The target was the carbon storage regulator from Zooshikella, or possibly one domain of it. Its binding site lay across several strands, with neighbouring loops, the C-terminal tail and one helix residue at the edges.

Target sequence: MLELIVGVNKSVVIGHDVVITYIGCKLINSRKSFTFHASKNGNFYDLFSVRYGERQALFGVTMFVVRKTKSDIVCWQNATGQISIGFDAPKNIEINREEIYTKKYGKKVA

Starting binder, a helical miniprotein of 91 residues: SERLQARNDVQMYHNAVKARAKQAERVIRNKEYSRRKRRRARRKLRQLRRIMRRMERHLRRIKRHGYRNMPDEELREIQALVEEAMEALKQ

Co-folded model of the target and the binder:
């Protein structure tokens, strides 16, 4: 499992052509719902939401929002703040923050 | 509260439209994509920027006056704009 702290409007690249961007958090039925934008090969793929305990399958990778109980990370969590995203991925699928991907590969994010 | 929901929606979909605009910018910059695909991305970027400017105006007014003081006309405008943004995001 890989865990990344991601702020609003920050992106994570899965492999070489999938870009996931954290959009924000809102309450739906008194539960936090975390919304993400996904693209593949430069095309819109999905605009989806997950709640704590939910798992989203994306192109052979599973992502979820990590609940930090008794953690400082949870304490700063607000509608525009940072969240912790967990990824379960096969070893052959790289997952990089967008800025790291750009450093490694230049401007090949599709 | 309907006004609270509208404030939250316009902020969230402004973030989503911005993300989609960044995607379009990446396509425009990547010369490995065909000229046709890059032209579509430029058209999409213009559409998204128009939506973003309208959302930013509402966000500034909400910040200045508070969402509780939102006129009924502005509430309807925001709801329609959010629906326009949702449709633009699915293309």
């Amino acid at each position: 499992m890989l865990e990344l702290i991601v702020g609003v409007n920050k992106s994570v690249v899965i492999g070489h052509d999938v870009v996931i961007t954290y959009i924000g958090c809102k309450l739906i039925n008194s539960r936090k719902s975390f919304t993400f934008h996904a693209s593949k090969n430069g095309n819109f793929y999905d605009l989806f939401s997950v709640r704590y305990g939910e798992r989203q399958a994306l192109f052979g990778v599973t992502m979820f929002v990590v609940r930090k109980t008794k953690s400082d990370i949870v304490c700063w969590q607000n509608a525009t703040g940072q969240i912790s995203i967990g990824f379960d991925a096969p070893k052959n699928i790289e997952i990089n923050r967008e800025e790291i991907y750009t450093k490694k590969y230049g401007k090949k994010v599709a | 509260s309907e006004r609270l929901q509208a404030r939250n929606d316009v902020q969230m979909y402004h973030n989503a439209v911005k993300a989609r605009a960044k995607q379009a910018e990446r396509v425009i910059r990547n010369k490995e994509y065909s000229r046709r695909k890059r032209r579509r991305a430029r058209r999409k970027l213009r559409q998204l920027r128009r939506i973003m400017r309208r959302m930013e105006r509402h966000l500034r007014r909400i910040k200045r006056h508070g969402y509780r003081n939102m006129p009924d006309e502005e509430l309807r405008e925001i709801q329609a704009l959010v629906e326009e943004a949702m449709e633009a995001l699915k293309q």

All structures and binding effects described here came from computation, not experiment. Each round mutated the parent sequence, the best design so far, and its mutations were discarded unless the variant became the new parent.

Round 1 tested Y33Q/L89M/K90L. The binder's loop residue Y33 lay against target N41 and hydrogen-bonded to its backbone, while L89 and K90 in helix 3 grazed target F44. The predicted result was a large loss of binding. No reliable bound structure emerged; removing the aromatic ring from the loop was one plausible cause.

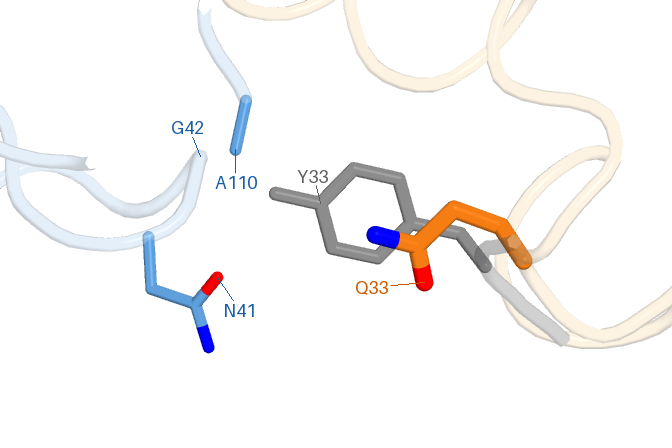
Y33Q near target N41, G42 and A110, with the old side chain gray, the new one orange and target residues blue. Each close-up shows one of several predicted models, with close polar atoms joined by dashes; a bond that most other predictions lack is treated as absent in the text.

Round 2 tried K22Q/E32P/K37F. Binder K22 in helix 1 brushed target N9, S11 and E98, loop residue E32 had no lasting contact, and K37 in helix 2 hydrogen-bonded to target N43. These mutations were predicted to hinder binding. Q22 and P32 stayed clear of the target, and F37 rested on N43 without the hydrogen bond, which may have contributed.

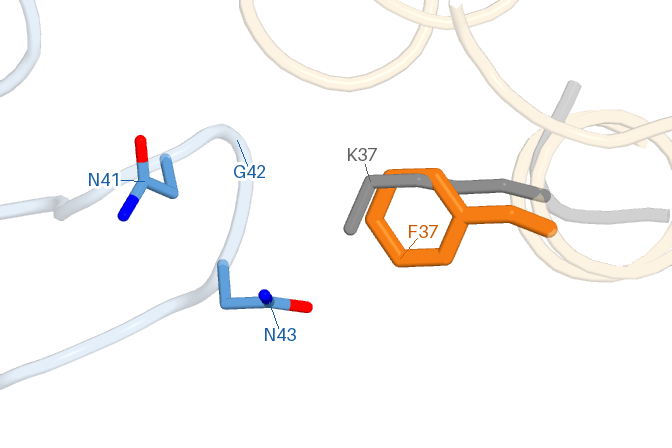
K37F beside target N41, G42 and N43.

Round 3 made N15W/R26L in helix 1. Binder N15 touched target N9 and I23, hydrogen-bonding to the latter's backbone; R26 formed a salt bridge with target E98 and touched V109. Modelled target engagement was greatly reduced. The binder found no convincing placement, perhaps because tryptophan was too bulky for the asparagine's spot.

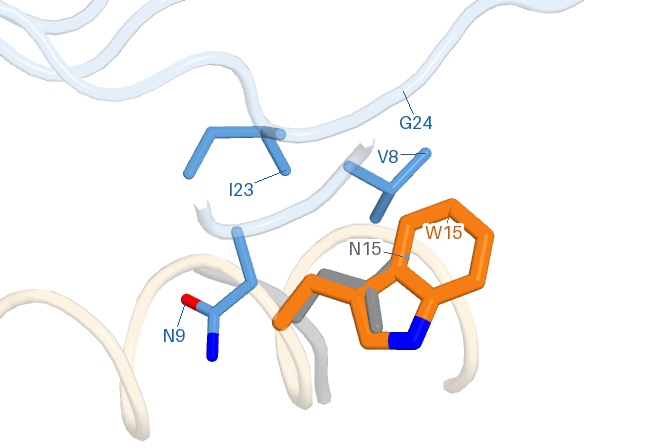
N15W among target V8, N9, I23 and G24.

Round 4 introduced D9P/M12A, also in helix 1. Binder D9 paired with target K26, and M12 lay across target I23, K26 and T35. Much looser binding was predicted, without a dependable pose. Proline removes the charge and disrupts helices, while alanine covers little surface, so either could have been responsible.

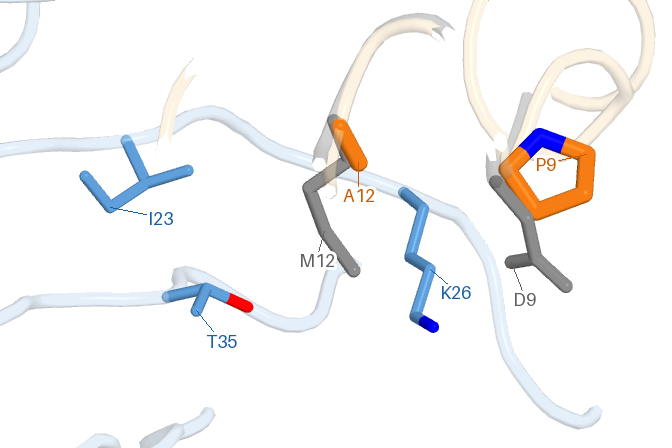
D9P/M12A facing target I23, K26 and T35.

Round 5 paired K22A/Q23S. Binder K22 made only glancing contacts, but Q23 in helix 1 lay against target S39, G42 and N43 and hydrogen-bonded to the G42 backbone. The result was a computed loss of binding. S23 kept that bond but lost the packing, and A22 made no lasting contact, so the reduced coverage may have mattered.

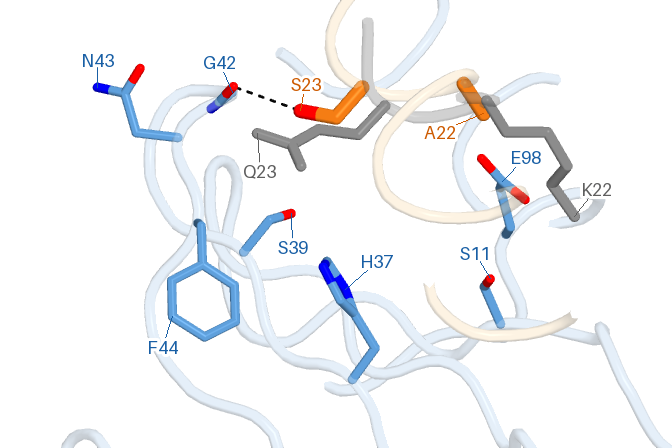
K22A/Q23S with target S11, H37, S39, G42, N43 and E98.

Round 6 tested Q23G/V27E, replacing two binder residues a helical turn apart that both rested on target G42. The pair was predicted to hinder binding severely, and no trustworthy complex formed. Glycine may have loosened the helix, or glutamate may have placed an unpartnered charge against the target loop.

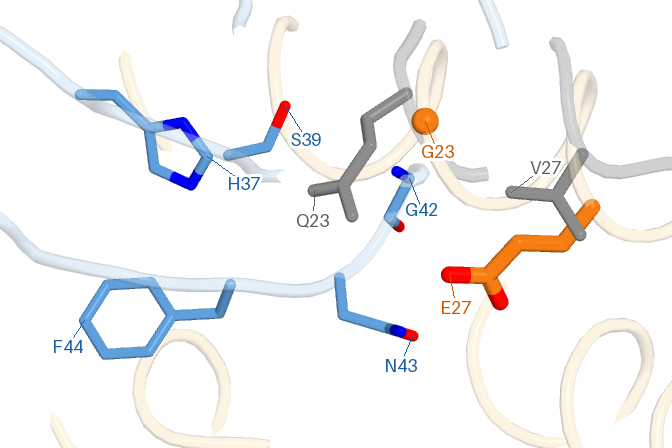
Q23G/V27E near target H37, S39, G42, N43 and F44.

Round 7 combined K18M/Y33F/M86L. Binder K18 in helix 1 grazed target N9, Y33 held its contact and hydrogen bond at target N41, and M86 in helix 3 had no steady partner. Predicted engagement improved greatly, and this became the parent sequence. F33 gave up the hydrogen bond but touched both N41 and A110, and binder Q23 gained a hydrogen bond to target H37. With M18 still peripheral and L86 out of contact, a better-seated ring was a plausible, though unisolated, explanation.

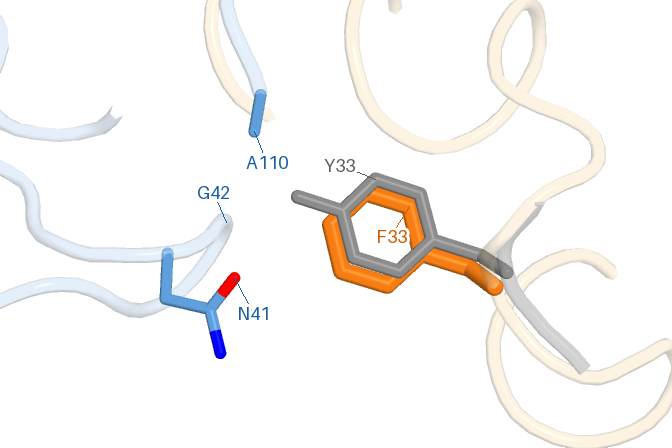
Y33F beside target N41, G42 and A110.

Round 8 introduced K22R/F33L/L89E. In the new parent, binder K22 paired with target E98, F33 lay on target N41 and A110, and L89 skimmed target F44 and L47. Far looser binding was predicted. R22 switched to the target N9 backbone, L33 lost its contacts, and E89 brought a charge near those nonpolar residues. The latter two changes seemed the likelier causes.

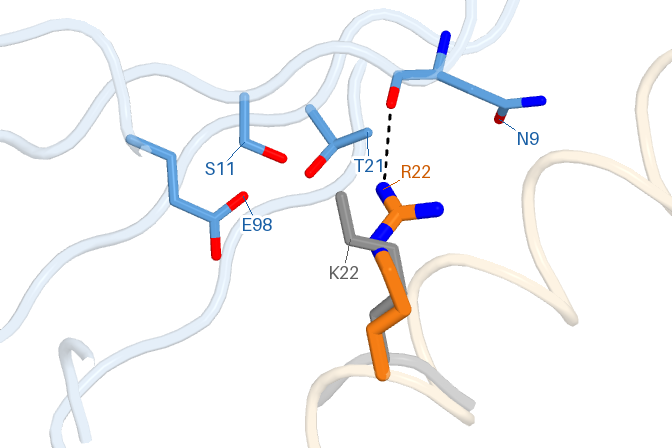
K22R with target N9, S11, T21 and E98.

Round 9 tried N15S/R26I. Binder N15 hydrogen-bonded to target N9 and the I23 backbone, while R26 touched target V19 and paired with E98. A loss of binding was predicted. S15 only packed against target I23, and I26 turned to the target's tail, K108 to A110. The new packing apparently did not repay the lost polar contacts.

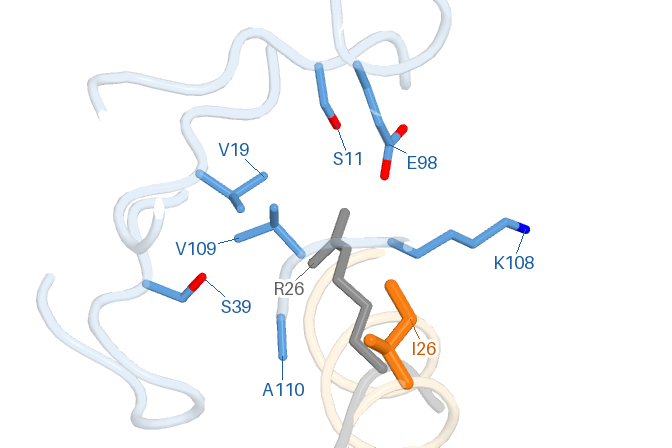
R26I with target V19, E98, K108, V109 and A110.

Round 10 tested M12Y/K90V. Binder M12 covered target I23 through K26 and T35, and K90 rested on target F44. In the model, these mutations strongly hindered binding. Yet Y12 added a hydrogen bond to T35 and reached target W76, while V90 still touched F44. Binder K22 and Q23 lost their bonds to target E98 and H37, suggesting that the bulky ring had shifted the helix.

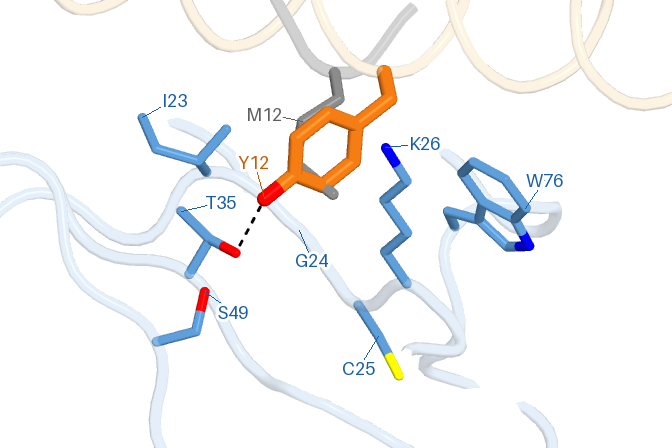
M12Y against target I23, G24, C25, K26, T35 and W76.

Round 11 made N15A/F33V, replacing the binder's hydrogen-bonding partner for target N9 and I23 and its ring on target N41 and A110. Computed engagement fell sharply, with no credible pose. Alanine cannot form side-chain hydrogen bonds and valine has little reach, so both ends of the interface may have weakened.

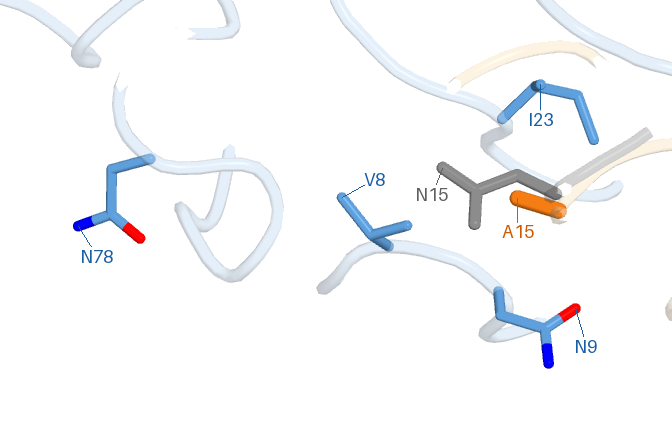
N15A near target V8, N9, I23 and N78.

Round 12 introduced N8E/K22R. Binder N8 in helix 1 touched target W76, and K22 paired with target E98. Tighter binding was predicted, and the variant became the parent sequence. R22 again hydrogen-bonded to the target N9 backbone, while E8 just reached target K26, possibly adding mild charge attraction. This suggested that K22R had not been the main problem in round 8.

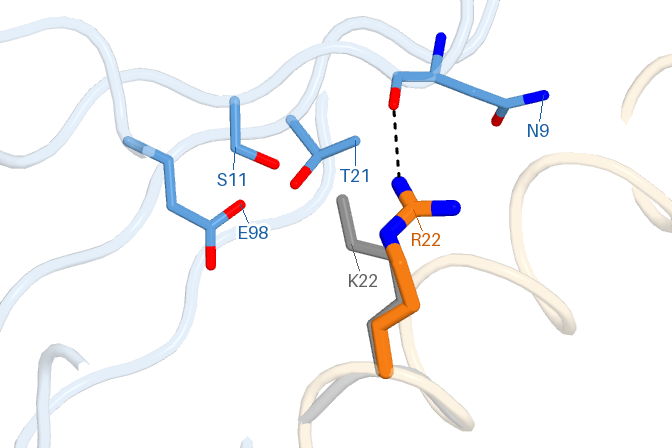
K22R beside target N9, S11, T21 and E98.

Round 13 tested R20Q/Q23I. Binder R20 in helix 1 skimmed target H37 and F44, while Q23 hydrogen-bonded to H37 and the G42 backbone and also touched S39 and N43. The result was a predicted improvement, making this the parent sequence. Q20 took over the H37 hydrogen bond and settled against H37 and F44, while binder I23 covered target V19, S39 and G42. The pair appeared to divide the polar and nonpolar work between them.

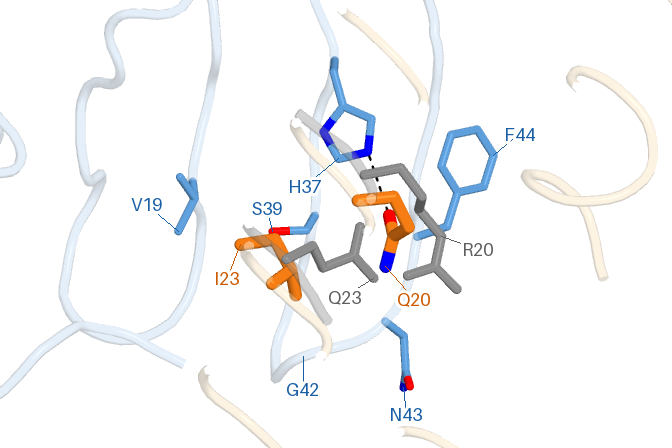
R20Q/Q23I with target V19, H37, S39, G42, N43 and F44.

Round 14 combined N15L/A16D/V27L in helix 1. Binder N15 hydrogen-bonded to the target I23 backbone, A16 sat against target I23 and L47, and V27 against target G42. The set was predicted to hinder binding badly and gave no reliable pose. Forcing aspartate against two nonpolar side chains was a likely cost, as was losing the hydrogen bond.

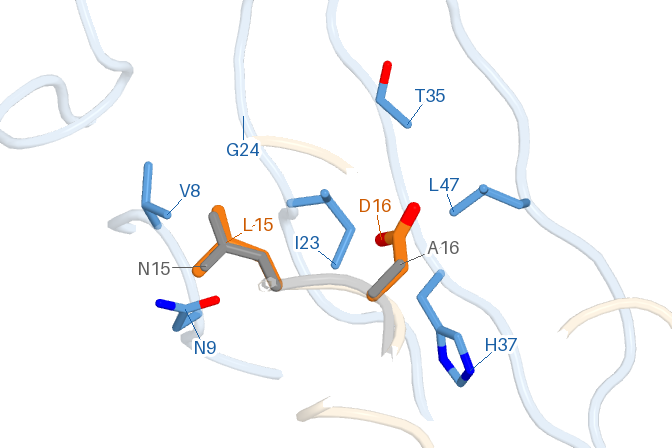
N15L/A16D, laid onto the parent's pose, near target N9, I23, T35 and L47.

Round 15 tried M12I/H65N. Binder M12 lay on target G24, K26 and T35, whereas H65 in helix 2 had no steady contact. Predicted engagement was comparable to the parent's, so the parent stayed. I12 touched target I23 and G24, and N65 remained away from the interface. Another medium-sized nonpolar residue evidently sufficed at position 12.

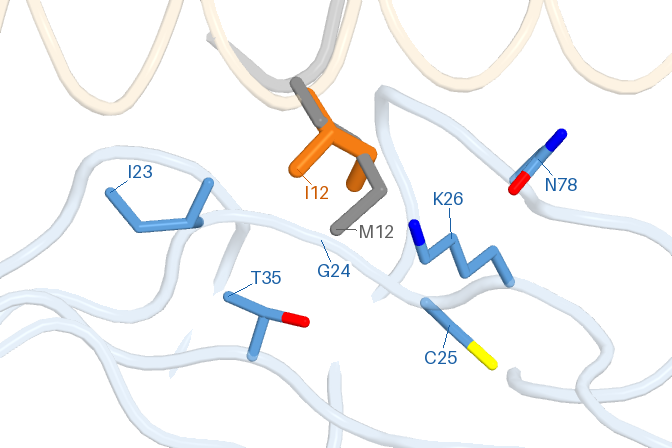
M12I with target I23, G24, K26 and T35.

Round 16 introduced I23A/K63E. Binder I23 covered target V19, S39 and G42, while K63 in helix 2 was out of contact. Binding was predicted to hold roughly steady. A23 touched only G42, but binder Q20 gained a hydrogen bond to the G42 backbone, perhaps compensating. E63 gained no partner.

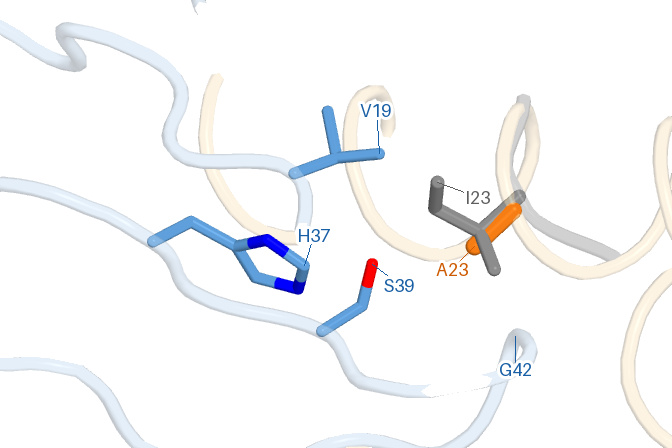
Binder I23A near target V19, H37, S39 and G42.

Round 17 made M12I/H14Y/R26N in helix 1. Binder M12 touched target G24, K26 and T35, H14 had no partner, and R26 paired with target E98 while lying against K108 and A110. Little change in binding was computed. I12 touched target I23, Y14 stayed free, and N26 hydrogen-bonded to the target V109 backbone. That bond, with relief from repulsion by K108, may have offset the lost salt bridge.

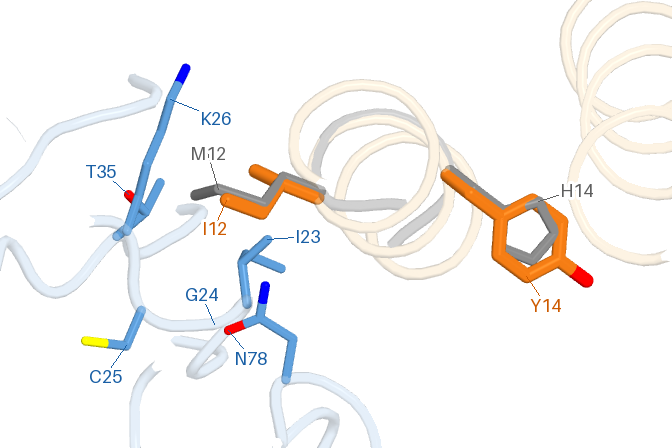
M12I/H14Y, shown with target I23, G24, K26 and T35.

Round 18 tested Q5W/I23V/L89I. Binder Q5 in helix 1 grazed target K26, I23 lay on target V19, S39 and G42, and L89 on target F44. The mutations were predicted to be about neutral. W5 made no lasting contact, V23 kept S39 and G42, and I89 kept F44, so the conservative swaps seemed to preserve enough packing.

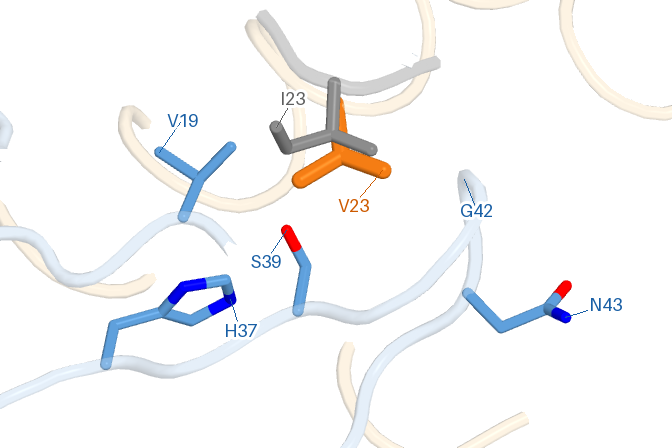
Binder I23V with target V19, H37, S39, G42 and N43.

Round 19 tried Q20Y/L86Q. Binder Q20 hydrogen-bonded to target H37 and packed against H37 and F44, while L86 brushed target L47. Modelled engagement was greatly reduced. Y20 kept the packing but hydrogen-bonded to the F44 backbone instead, and Q86 lost contact. Binder A16 and L89 also came away from target L47 and F44, suggesting that the ring crowded this patch or that polar Q86 unsettled helix 3.

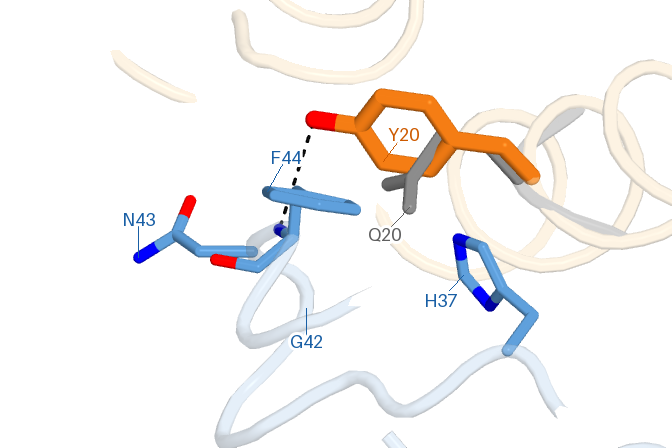
Q20Y beside target H37, G42, N43 and F44.

The best design was the round 13 variant, carrying N8E/K18M/R20Q/K22R/Q23I/Y33F/M86L. Its interface was modelled with confidence, and its predicted binding was far better than the starting binder's.

Final sequence: SERLQAREDVQMYHNAVMAQARIAERVIRNKEFSRRKRRRARRKLRQLRRIMRRMERHLRRIKRHGYRNMPDEELREIQALVEEALEALKQ

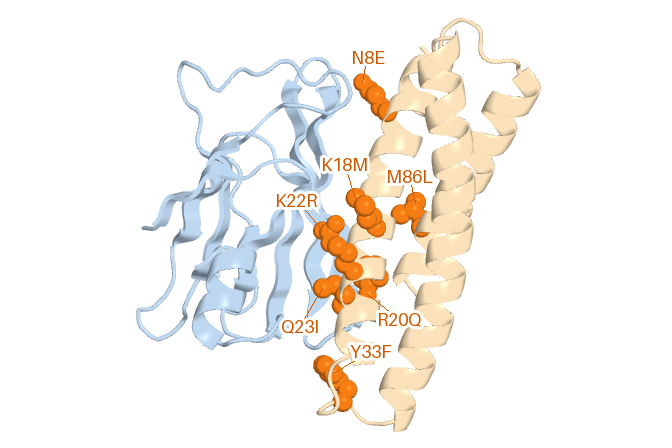
The final complex, with the target pale blue, the binder pale orange and side chains that differ from the start as orange spheres.

The predictions favored a binder whose first helix lay closely along the target's strands, although grouped mutations left individual contributions uncertain. That helix used D9 to pair with target K26, methionine or isoleucine at 12, N15 to bond to the target I23 backbone, small A16 and A19 against the strands, and Y13 on target L47. Q20 suited target H37 and F44. With it present, binder position 23 accepted isoleucine, valine or alanine beside target G42, where V27 also rested, and position 26 accepted arginine or asparagine. Beyond the helix, the models favored F33 on target N41 and A110, K37 hydrogen-bonding to the same target loop, and leucine or isoleucine at 89 on target F44.

The predictions argued against replacing binder N15, dropping the ring at 33, putting tyrosine at 12 or 20, placing proline or glycine in the binding helix, and adding acidic residues at 16, 27 or 89.